The surface this binder covers is a patch of short helices, with neighbouring loops and strands, on a mercuric resistance operon regulatory protein from an unclassified Streptomyces. Leucines, alanines and a proline give the patch a greasy side, and several acidic residues give it a negative charge.

The target sequence, which may be one domain of the protein: MSDQEEAREEPREYRMKELADAAGITVRTVRFYRERGLIPPPRREGRIAWYDAHHLARLRTIAALLERGHTLNGIADLATAFESGRDVGEVLGLGEPTEETPVRLTPEALADHFEGEVTAENLATALELGYLATDGDDLVHISRRLLDVSAALVREGVPLAAVFDAARQVRTHADALAELFATTLQTHAGATDPRTLRPLAKSVVDAELSMALDRHLRKG

The starting design, a 65-residue minibinder: SMSEKEQAIELYRLFAKLGIDDVREIAFLKRKAKRLMKEDGMTLEEVMEKFKAAHDDDDDDDDDD

The predicted pose of the binder on its target:
Amino acid sequence: MSDQEEAREEPREYRMKELADAAGITVRTVRFYRERGLIPPPRREGRIAWYDAHHLARLRTIAALLERGHTLNGIADLATAFESGRDVGEVLGLGEPTEETPVRLTPEALADHFEGEVTAENLATALELGYLATDGDDLVHISRRLLDVSAALVREGVPLAAVFDAARQVRTHADALAELFATTLQTHAGATDPRTLRPLAKSVVDAELSMALDRHLRKG
Amino acid sequence: SMSEKEQAIELYRLFAKLGIDDVREIAFLKRKAKRLMKEDGMTLEEVMEKFKAAHDDDDDDDDDD
């Protein structure tokens, strides 16, 4: 119980302890995130550091990313996007964060993975489909996993344009499956937390896809 | 008003139409476009017309006679 019972004017500023309390974490954790560059620098008055609502919002974004399965190392890779005054969703063009780990690349580094398949048309397509976002002179891919798989397919001889065509169709089916599971679980599981059911839905899809691939790719 | 993403898409589509497929040239022209819009106050349309005009001049030097 502090003596700041007097009304604070907006915008609200916080000392580190007040920020930590507002975010529901420890001062040690705030200090750790600051040292890792996960939150922007505070405004300083000599040795005194002041934080504001922007810092609090960043801490809540970090918590949301951790809850979705990101690691602190993955979030640190996103720290450059935060330095531009943008959240992860704005950089990626997707809105809310996902379970996928984004990766920041120069265009030249991206080209190194794709053996001449990084053409102007393919860059436009990747941006249009939402797999890439721009951030200054660099690019941000929404998913290191999808980036790595796409590069592997290109190394196996699949043109990147064909990878994108397949990816768009997969997305259509993934959207339909997500809607199906959301509807089914809402109808029959009541108010069950979707986070509890997410791994089960993914396991069903994985098993069915595996069996379908066996049927369609079976060697005679 | 166009977002940075939409501007990038338009520029890359222009580069594709002009046959510019070297990633280093694409990155250079994208950086040049950003600089022209930010520092010289050019609109995206003006930048795209500038790149088209420069490309047309280079094509005029290719004589296949």
């Amino acid at each position: 119980m502090s003596d700041q019972e007097e009304a604070r004017e907006e915008p609200r500023e916080y000392r580190m302890k007040e920020l930590a309390d507002a975010a529901g974490i420890t001062v040690r954790t705030v200090r750790f995130y600051r040292e890792r560059g996960l939150i922007p620098p505070p405004r300083r008055e000599g040795r005194i550091a002041w934080y504001d609502a922007h810092h609090l919002a960043r801490l809540r974004t970090i918590a949301a990313l951790l809850e979705r399965g990101h690691t602190l190392n993955g979030i640190a890779d996103l720290a450059t996007a935060f330095e531009s005054g943008r959240d992860v969703g704005e950089v990626l063009g997707l809105g809310e964060p996902t379970e996928e780990t984004p990766v920041r690349l120069t265009p030249e580094a991206l080209a190194d993975h794709f053996e001449g398949e990084v053409t102007a048309e393919n860059l436009a397509t990747a941006l249009e489909l939402g797999y890439l976002a721009t951030d200054g002179d660099d690019l941000v891919h929404i998913s290191r996993r999808l980036l790595d798989v796409s590069a592997a397919l290109v190394r196996e001889g699949v043109p990147l344009a064909a990878v994108f065509d397949a990816a768009r169709q997969v997305r259509t089916h993934a959207d339909a499956l997500a809607e199906l599971f959301a509807t089914t679980l809402q109808t029959h599981a009541g108010a069950t937390d979707p986070r509890t059911l997410r791994p089960l839905a993914k396991s069903v899809v994985d098993a069915e896809l595996s069996m379908a691939l066996d049927r369609h790719l079976r060697k005679g | 008003s166009m977002s940075e993403k939409e501007q990038a898409i338009e520029l890359y589509r222009l580069f594709a139409k002009l046959g510019i497929d070297d990633v280093r040239e694409i990155a250079f022209l994208k950086r040049k476009a950003k600089r022209l819009m930010k520092e010289d106050g050019m609109t995206l349309e003006e930048v795209m017309e500038k790149f088209k005009a420069a490309h047309d001049d280079d094509d005029d030097d290719d004589d296949d006679d």

All the structures here are computer models of the two proteins together, and every outcome is a prediction drawn from them, with nothing measured.

Two binder helices and the loop between them face the target. The first helix lies along the target helix running from Ala120 to Glu128, while the second reaches the target's Pro107, Glu108 and Asp137. Each mutant is built on and compared with the reference, the best design so far, which to begin with is the starting design.

The first mutant combines I9R, R13F and K34W. In the reference, the binder's Ile9 rests against the target's Leu127 and Glu128, Arg13 forms salt bridges with Glu121 and Glu128 while covering Ala124, and Lys34 pairs with Asp137. The mutant comes out far behind in the prediction. The model cannot place it reliably, so there are no new contacts to inspect. Losing a hydrophobic contact and several charge pairs at once is a plausible cause, though no single swap can be blamed.

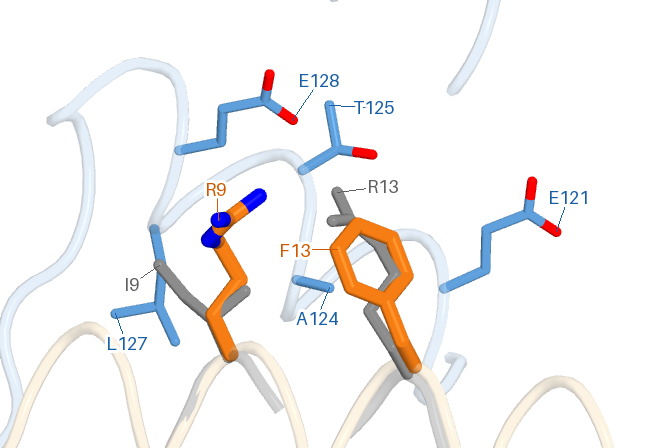
I9R and R13F beside target Glu121, Ala124, Leu127 and Glu128, with old side chains in gray, new ones in orange and target residues in blue. Throughout, dashed lines are the polar contacts of just the one model drawn; the discussion ignores those that don't recur across predictions.

Next come K5R and K34E. The binder's Lys5 lies against the target's Leu127 and hydrogen-bonds to its backbone, and Lys34 has its salt bridge to Asp137. By the score the two designs are about level, so the reference stays. Arg5 keeps the bond to Leu127 and adds one to the backbone of Leu132, as suits another long hydrogen-bond donor. Glu34 makes no lasting contact. That a charge reversal is tolerated here suggests the Asp137 bridge is worth little.

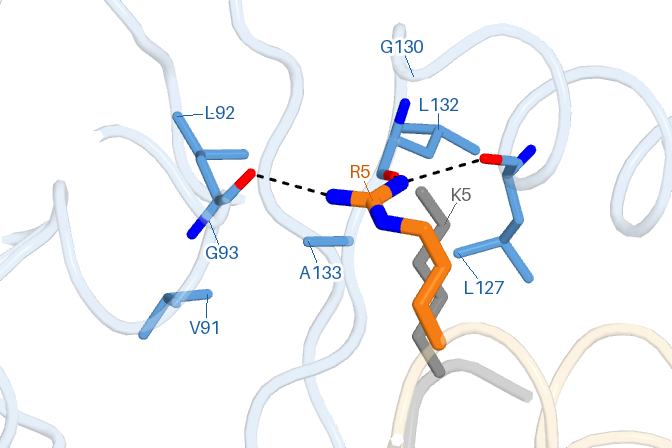
K5R near target Leu127, Gly130 and Leu132.

K5N and R31Y replace that same lysine along with the binder's Arg31, which pairs with the target's Glu108 and leans on Asp137. The pair is predicted to weaken binding. Asn5 leaves Leu127 to touch Ala133 and hydrogen-bond with Thr134, while Tyr31 only grazes Asp137. Asparagine may be too short to stand in for lysine, and tyrosine has no charge to offer Glu108, so either could account for the loss.

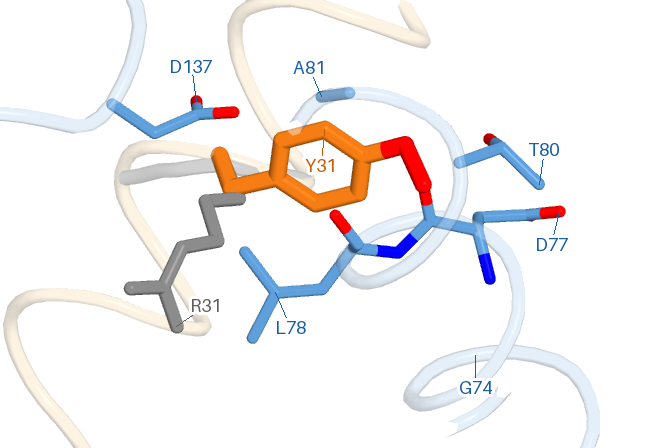
R31Y with target Asp77, Thr80, Ala81 and Asp137, the old binder laid onto the new pose.

Another mutant carries Y12L, R13K and K30R. The binder's Tyr12 covers the target's Leu123, Ala124 and Leu127, Arg13 spans Glu121 and Glu128, and Lys30 just brushes Gly136. Predicted binding is essentially unchanged, and the swaps are not kept. Leu12 sits against Ala120, Leu123 and Ala124, Lys13 bridges to Glu128 alone, and Arg30 stays on the fringe. Elsewhere, the binder's Asp21 gains a hydrogen bond to the Ala120 backbone and Val23 reaches Glu108. These gains may offset the lost contacts, and positions 12 and 13 do remain hydrophobic and positive, respectively.

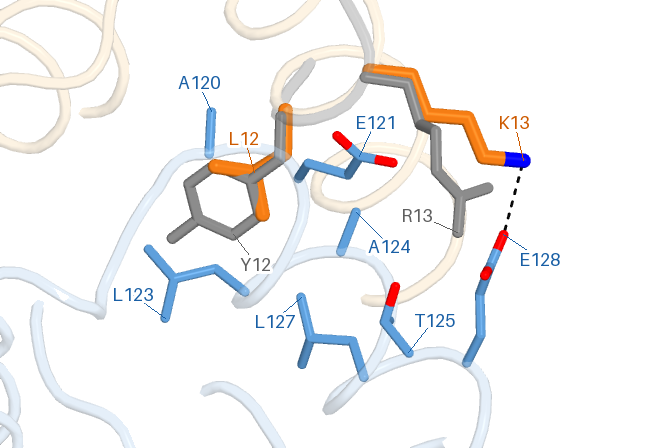
Y12L and R13K along target Ala120, Glu121, Leu123, Ala124, Leu127 and Glu128.

With A8K, R24Y and K30N, the changes fall on lighter contacts. The binder's Ala8 skims the target's Leu127 and Thr134, Arg24 lies against Glu108, and Lys30 grazes Gly136. This combination is predicted to destabilize the complex severely, and no dependable binding mode emerges. A lysine may not fit where alanine sat, or the second helix may miss two positive charges beside an acidic surface, but both are guesses.

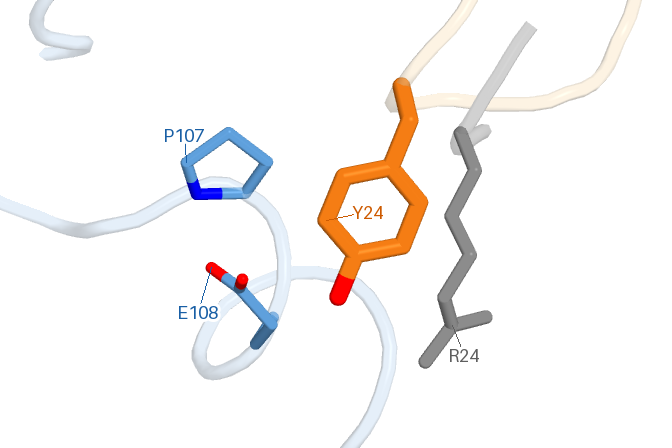
R24Y beside target Pro107 and Glu108.

The swaps E10I and D21N remove two acids from the binder. Glu10 has no steady partner on the target, and Asp21, in the loop, only brushes the target's Val118. The mutant comes out ahead in the prediction and becomes the reference. Asn21 nestles against Thr119 and hydrogen-bonds to the backbone of Ala120, while Ile10 stays clear of the target. The loop contact may help, as may carrying less negative charge toward an acidic patch, but the two swaps cannot be told apart.

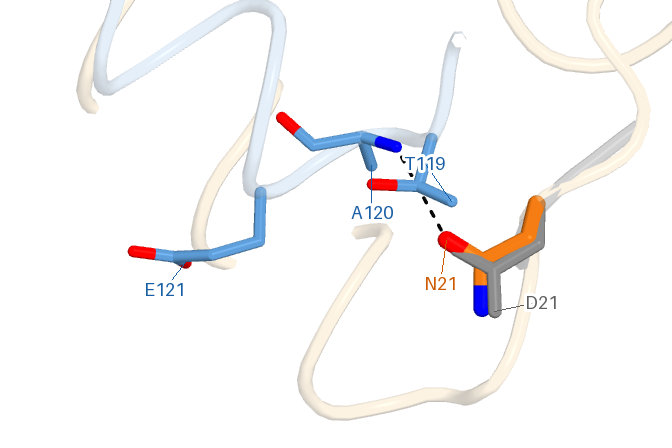
D21N next to target Thr119, Ala120 and Glu121.

On this new background come E4D, N21L and K34H. The binder's Glu4 skims the target's Thr134, Asn21 holds Thr119 and Ala120, and Lys34 pairs with Asp137. The prediction hardly moves, and the reference stands. Asp4 remains at the edge, His34 only grazes Asp137, and Leu21 loses steady contact altogether. The asparagine's hydrogen bond therefore looks dispensable. If position 21 contributed to the earlier gain, shedding its negative charge is the likelier reason.

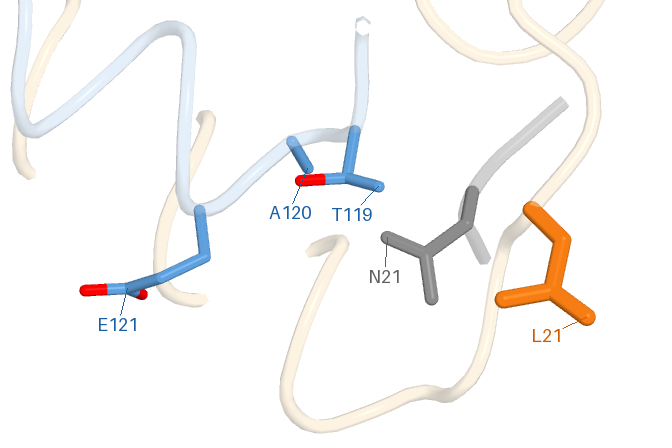
N21L next to target Thr119, Ala120 and Glu121.

A27M enlarges a binder alanine that touches the target's Pro107, and it arrives with D57A, at a third-helix position with no regular target contact. The result is inferior by the score. Met27 reaches both Pro107 and Leu139, Ala57 stays away from the target, and the binder's Arg24 and Ile26 settle against Glu108 and Leu123. Meanwhile Lys5 no longer lies against Leu127, and Lys34 loses its bridge. This mix of contacts does not clearly explain the decline, which could also involve the distant swap.

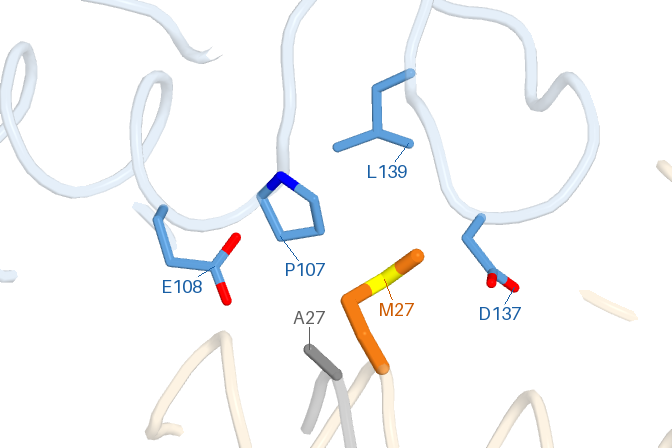
A27M among target Pro107, Glu108, Asp137 and Leu139.

Now consider K5D, A8E and I20V. The binder's Lys5 holds the target's Leu127, Ala8 lightly touches Leu127 and Thr134, and Ile20 brushes Ala120. Together the swaps are predicted to weaken binding sharply. Asp5 abandons Leu127 for hydrogen bonds with Thr134, Glu8 presses on that same threonine, and Val20 is as peripheral as its predecessor. The binder's Ile26 picks up Leu123 and Lys30 bonds to the Gly136 backbone, but these do not compensate. Two new acids and one fewer lysine are probably a poor match for a negative surface.

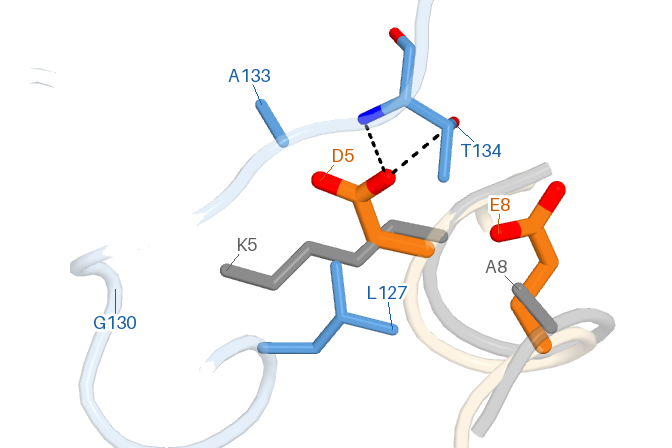
K5D and A8E near target Leu127, Ala133 and Thr134.

E4Q and R24K alter binder residues that, in the current reference, only skim the target's Thr134 and Glu108, respectively. The mutant is neither ahead nor behind in the prediction and is set aside. Gln4 and Lys24 make the same glancing contacts, as might be expected of similar side chains at the rim. Removing this particular acid brings no evident benefit, so overall charge is unlikely to be the whole story.

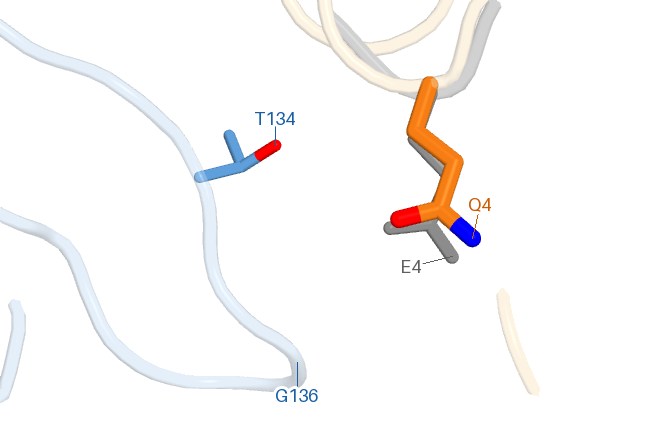
E4Q near target Thr134 and Gly136.

The following mutant joins K5Q, I9A and A27K. The binder's Lys5 and Ile9 share the target's Leu127, Ile9 also touches Glu128, and Ala27 meets Pro107. These swaps are predicted to destabilize the complex. Gln5 moves to Ala133 and Thr134, Ala9 keeps only Leu127, and Lys27 trades Pro107 for a salt bridge with Glu108 and contact with Asp137. Around them, the binder's Arg13 loses Glu121 but bonds to Thr125, Lys30 bonds to the Gly136 backbone, and Arg31 pairs with Asp137 as Lys34 lets go. The new polar contacts apparently cannot make up for a looser hold around Leu127 and Pro107.

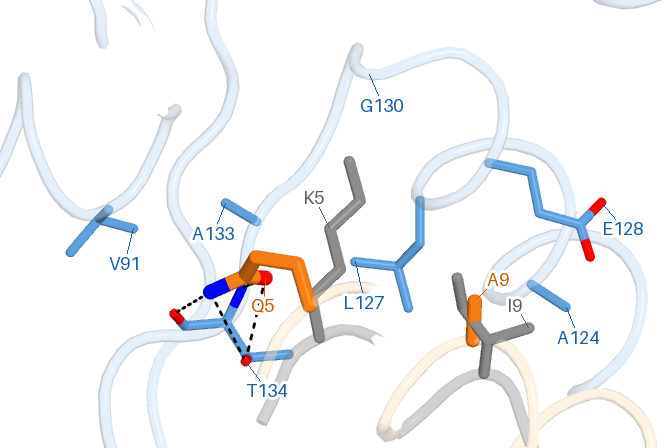
K5Q and I9A near target Leu127, Glu128, Ala133 and Thr134.

E4Y, R13H and R31H put rings in place of three charged binder residues. Glu4 grazes the target's Thr134, Arg13 bridges Glu121 and Glu128, and Arg31 bridges Glu108 while touching Asp137. By the score this mutant is far inferior, and its position on the target is too uncertain to read. Histidine is shorter than arginine and mostly uncharged at neutral pH, so the likely problem is the loss of salt bridges from both helices.

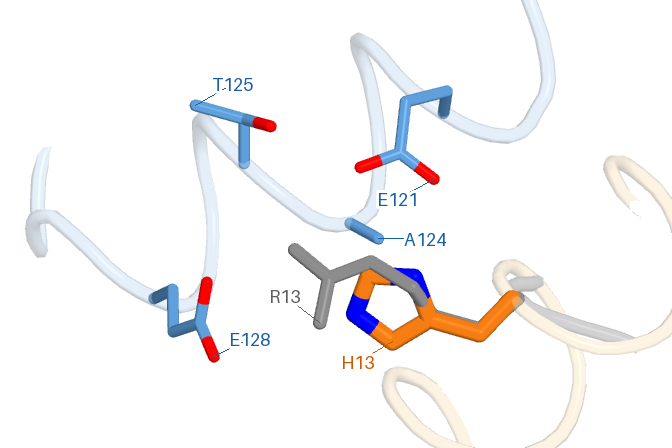
R13H with target Glu121, Ala124, Thr125 and Glu128, the mutant laid onto the earlier design's pose.

Then come Y12F, A27M and F28R. The binder's Tyr12 covers the target's Leu123, Ala124 and Leu127, Ala27 touches Pro107, and Phe28 makes no lasting contact. The trio is predicted to strengthen binding, and all three swaps pass into the reference. Phe12 keeps the tyrosine's partners and adds Thr134, Met27 stretches across Pro107, Thr134, Asp137 and Leu139, and Arg28 stays off the target. The binder's Val23 and Ile26 close in on Leu123 and Arg24 on Glu108. Val23 loses Ala111, Lys5 stops lying against Leu127, and Lys34 gives up its bridge.

Dropping the tyrosine hydroxyl may allow a snugger hydrophobic fit, and the added positive charge may help from a distance. Since Met27 also appeared in a mutant that fell behind, its value may depend on the swaps that accompany it.

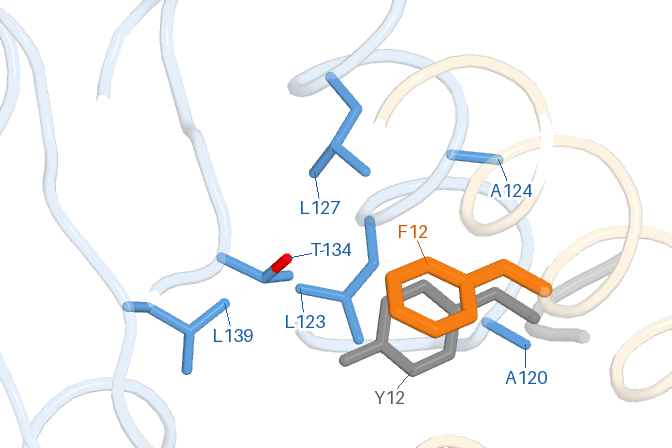
Y12F among target Leu123, Ala124, Leu127, Thr134 and Leu139.

R13K and N21D revisit the binder's Arg13, which bridges the target's Glu121 and Glu128 over Ala124, and Asn21, which meets Thr119 and the Ala120 backbone. The mutant comes out behind in the prediction. Lys13 keeps Ala124 and Glu128 but loses Glu121, while Asp21 retains the asparagine's contacts. Arginine's broad charged tip may be better at serving two glutamates. Lysine was tolerated here earlier, however, so the restored negative charge near Glu121 could matter as much or more.

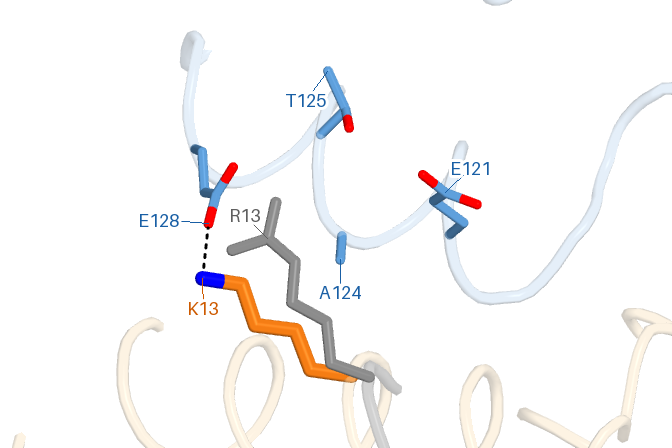
R13K with target Glu121, Ala124, Thr125 and Glu128.

F12R and R13F exchange two neighbours on the binder. Phe12 sits against the target's Leu123, Ala124, Leu127 and Thr134, and Arg13 pairs with the two glutamates. The exchange is predicted to weaken binding drastically, and the model finds no trustworthy arrangement. The composition is unchanged, but on the earlier pose a charge would face the leucines and a greasy ring would face the acids, which probably explains the result.

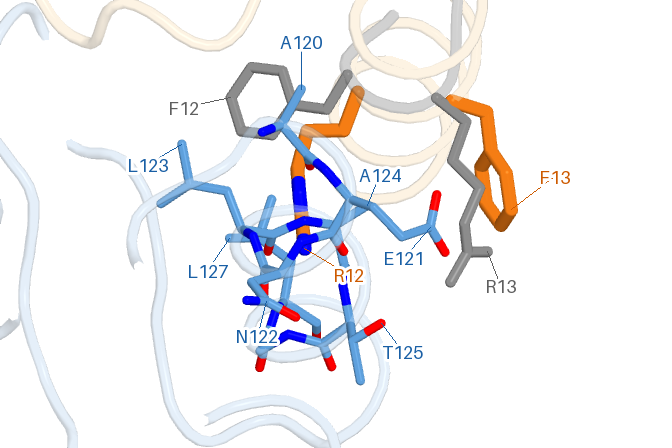
R13F and F12R along target Glu121, Leu123, Ala124 and Leu127, the mutant laid onto the earlier design's pose.

The best design overall is the one produced by Y12F, A27M and F28R on top of E10I and D21N. It is far superior to the start by the score, and its interface is modelled with confidence.

Its sequence: SMSEKEQAIILFRLFAKLGINDVREIMRLKRKAKRLMKEDGMTLEEVMEKFKAAHDDDDDDDDDD

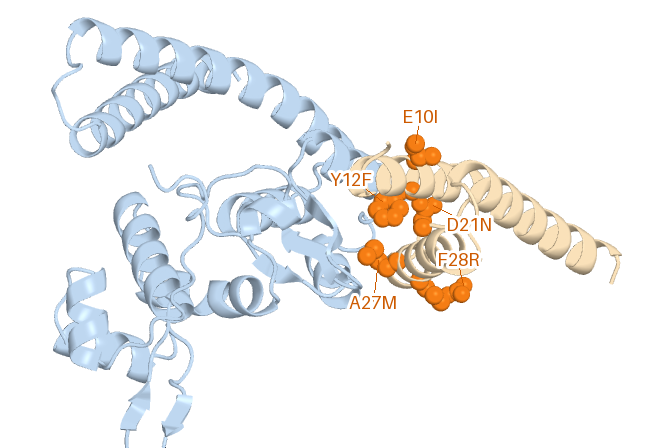
The whole final complex, with the target in pale blue, the binder in pale orange and the side chains that differ from the start as orange spheres.

What the predictions favor against this target is a hydrophobic centre bordered by positive charge, though the swaps came in groups and each preference is an inference. In the centre, the binder's Ile9 and Phe12 cover the target's Leu127, with Phe12, Val23 and Ile26 gathered around Leu123, Ala16 against Ala120, and Met27 spanning Pro107 and Leu139. Position 12 appears to need a sizeable, largely nonpolar side chain. At the border, the predictions favor arginine at binder position 13 for Glu121 and Glu128, arginine at 31 for Glu108 or, in the best design, Asp137, and lysine or arginine at 5 to reach the Leu127 backbone. A neutral residue seems preferable at 21, while 4 and 34 accept some variety.

The changes to avoid are those seen in mutants with weaker predicted binding: rings in place of the arginines at 13, 24 or 31, a charge at 8, 9 or 12, a smaller residue at 9, and a neutral or acidic one at 5.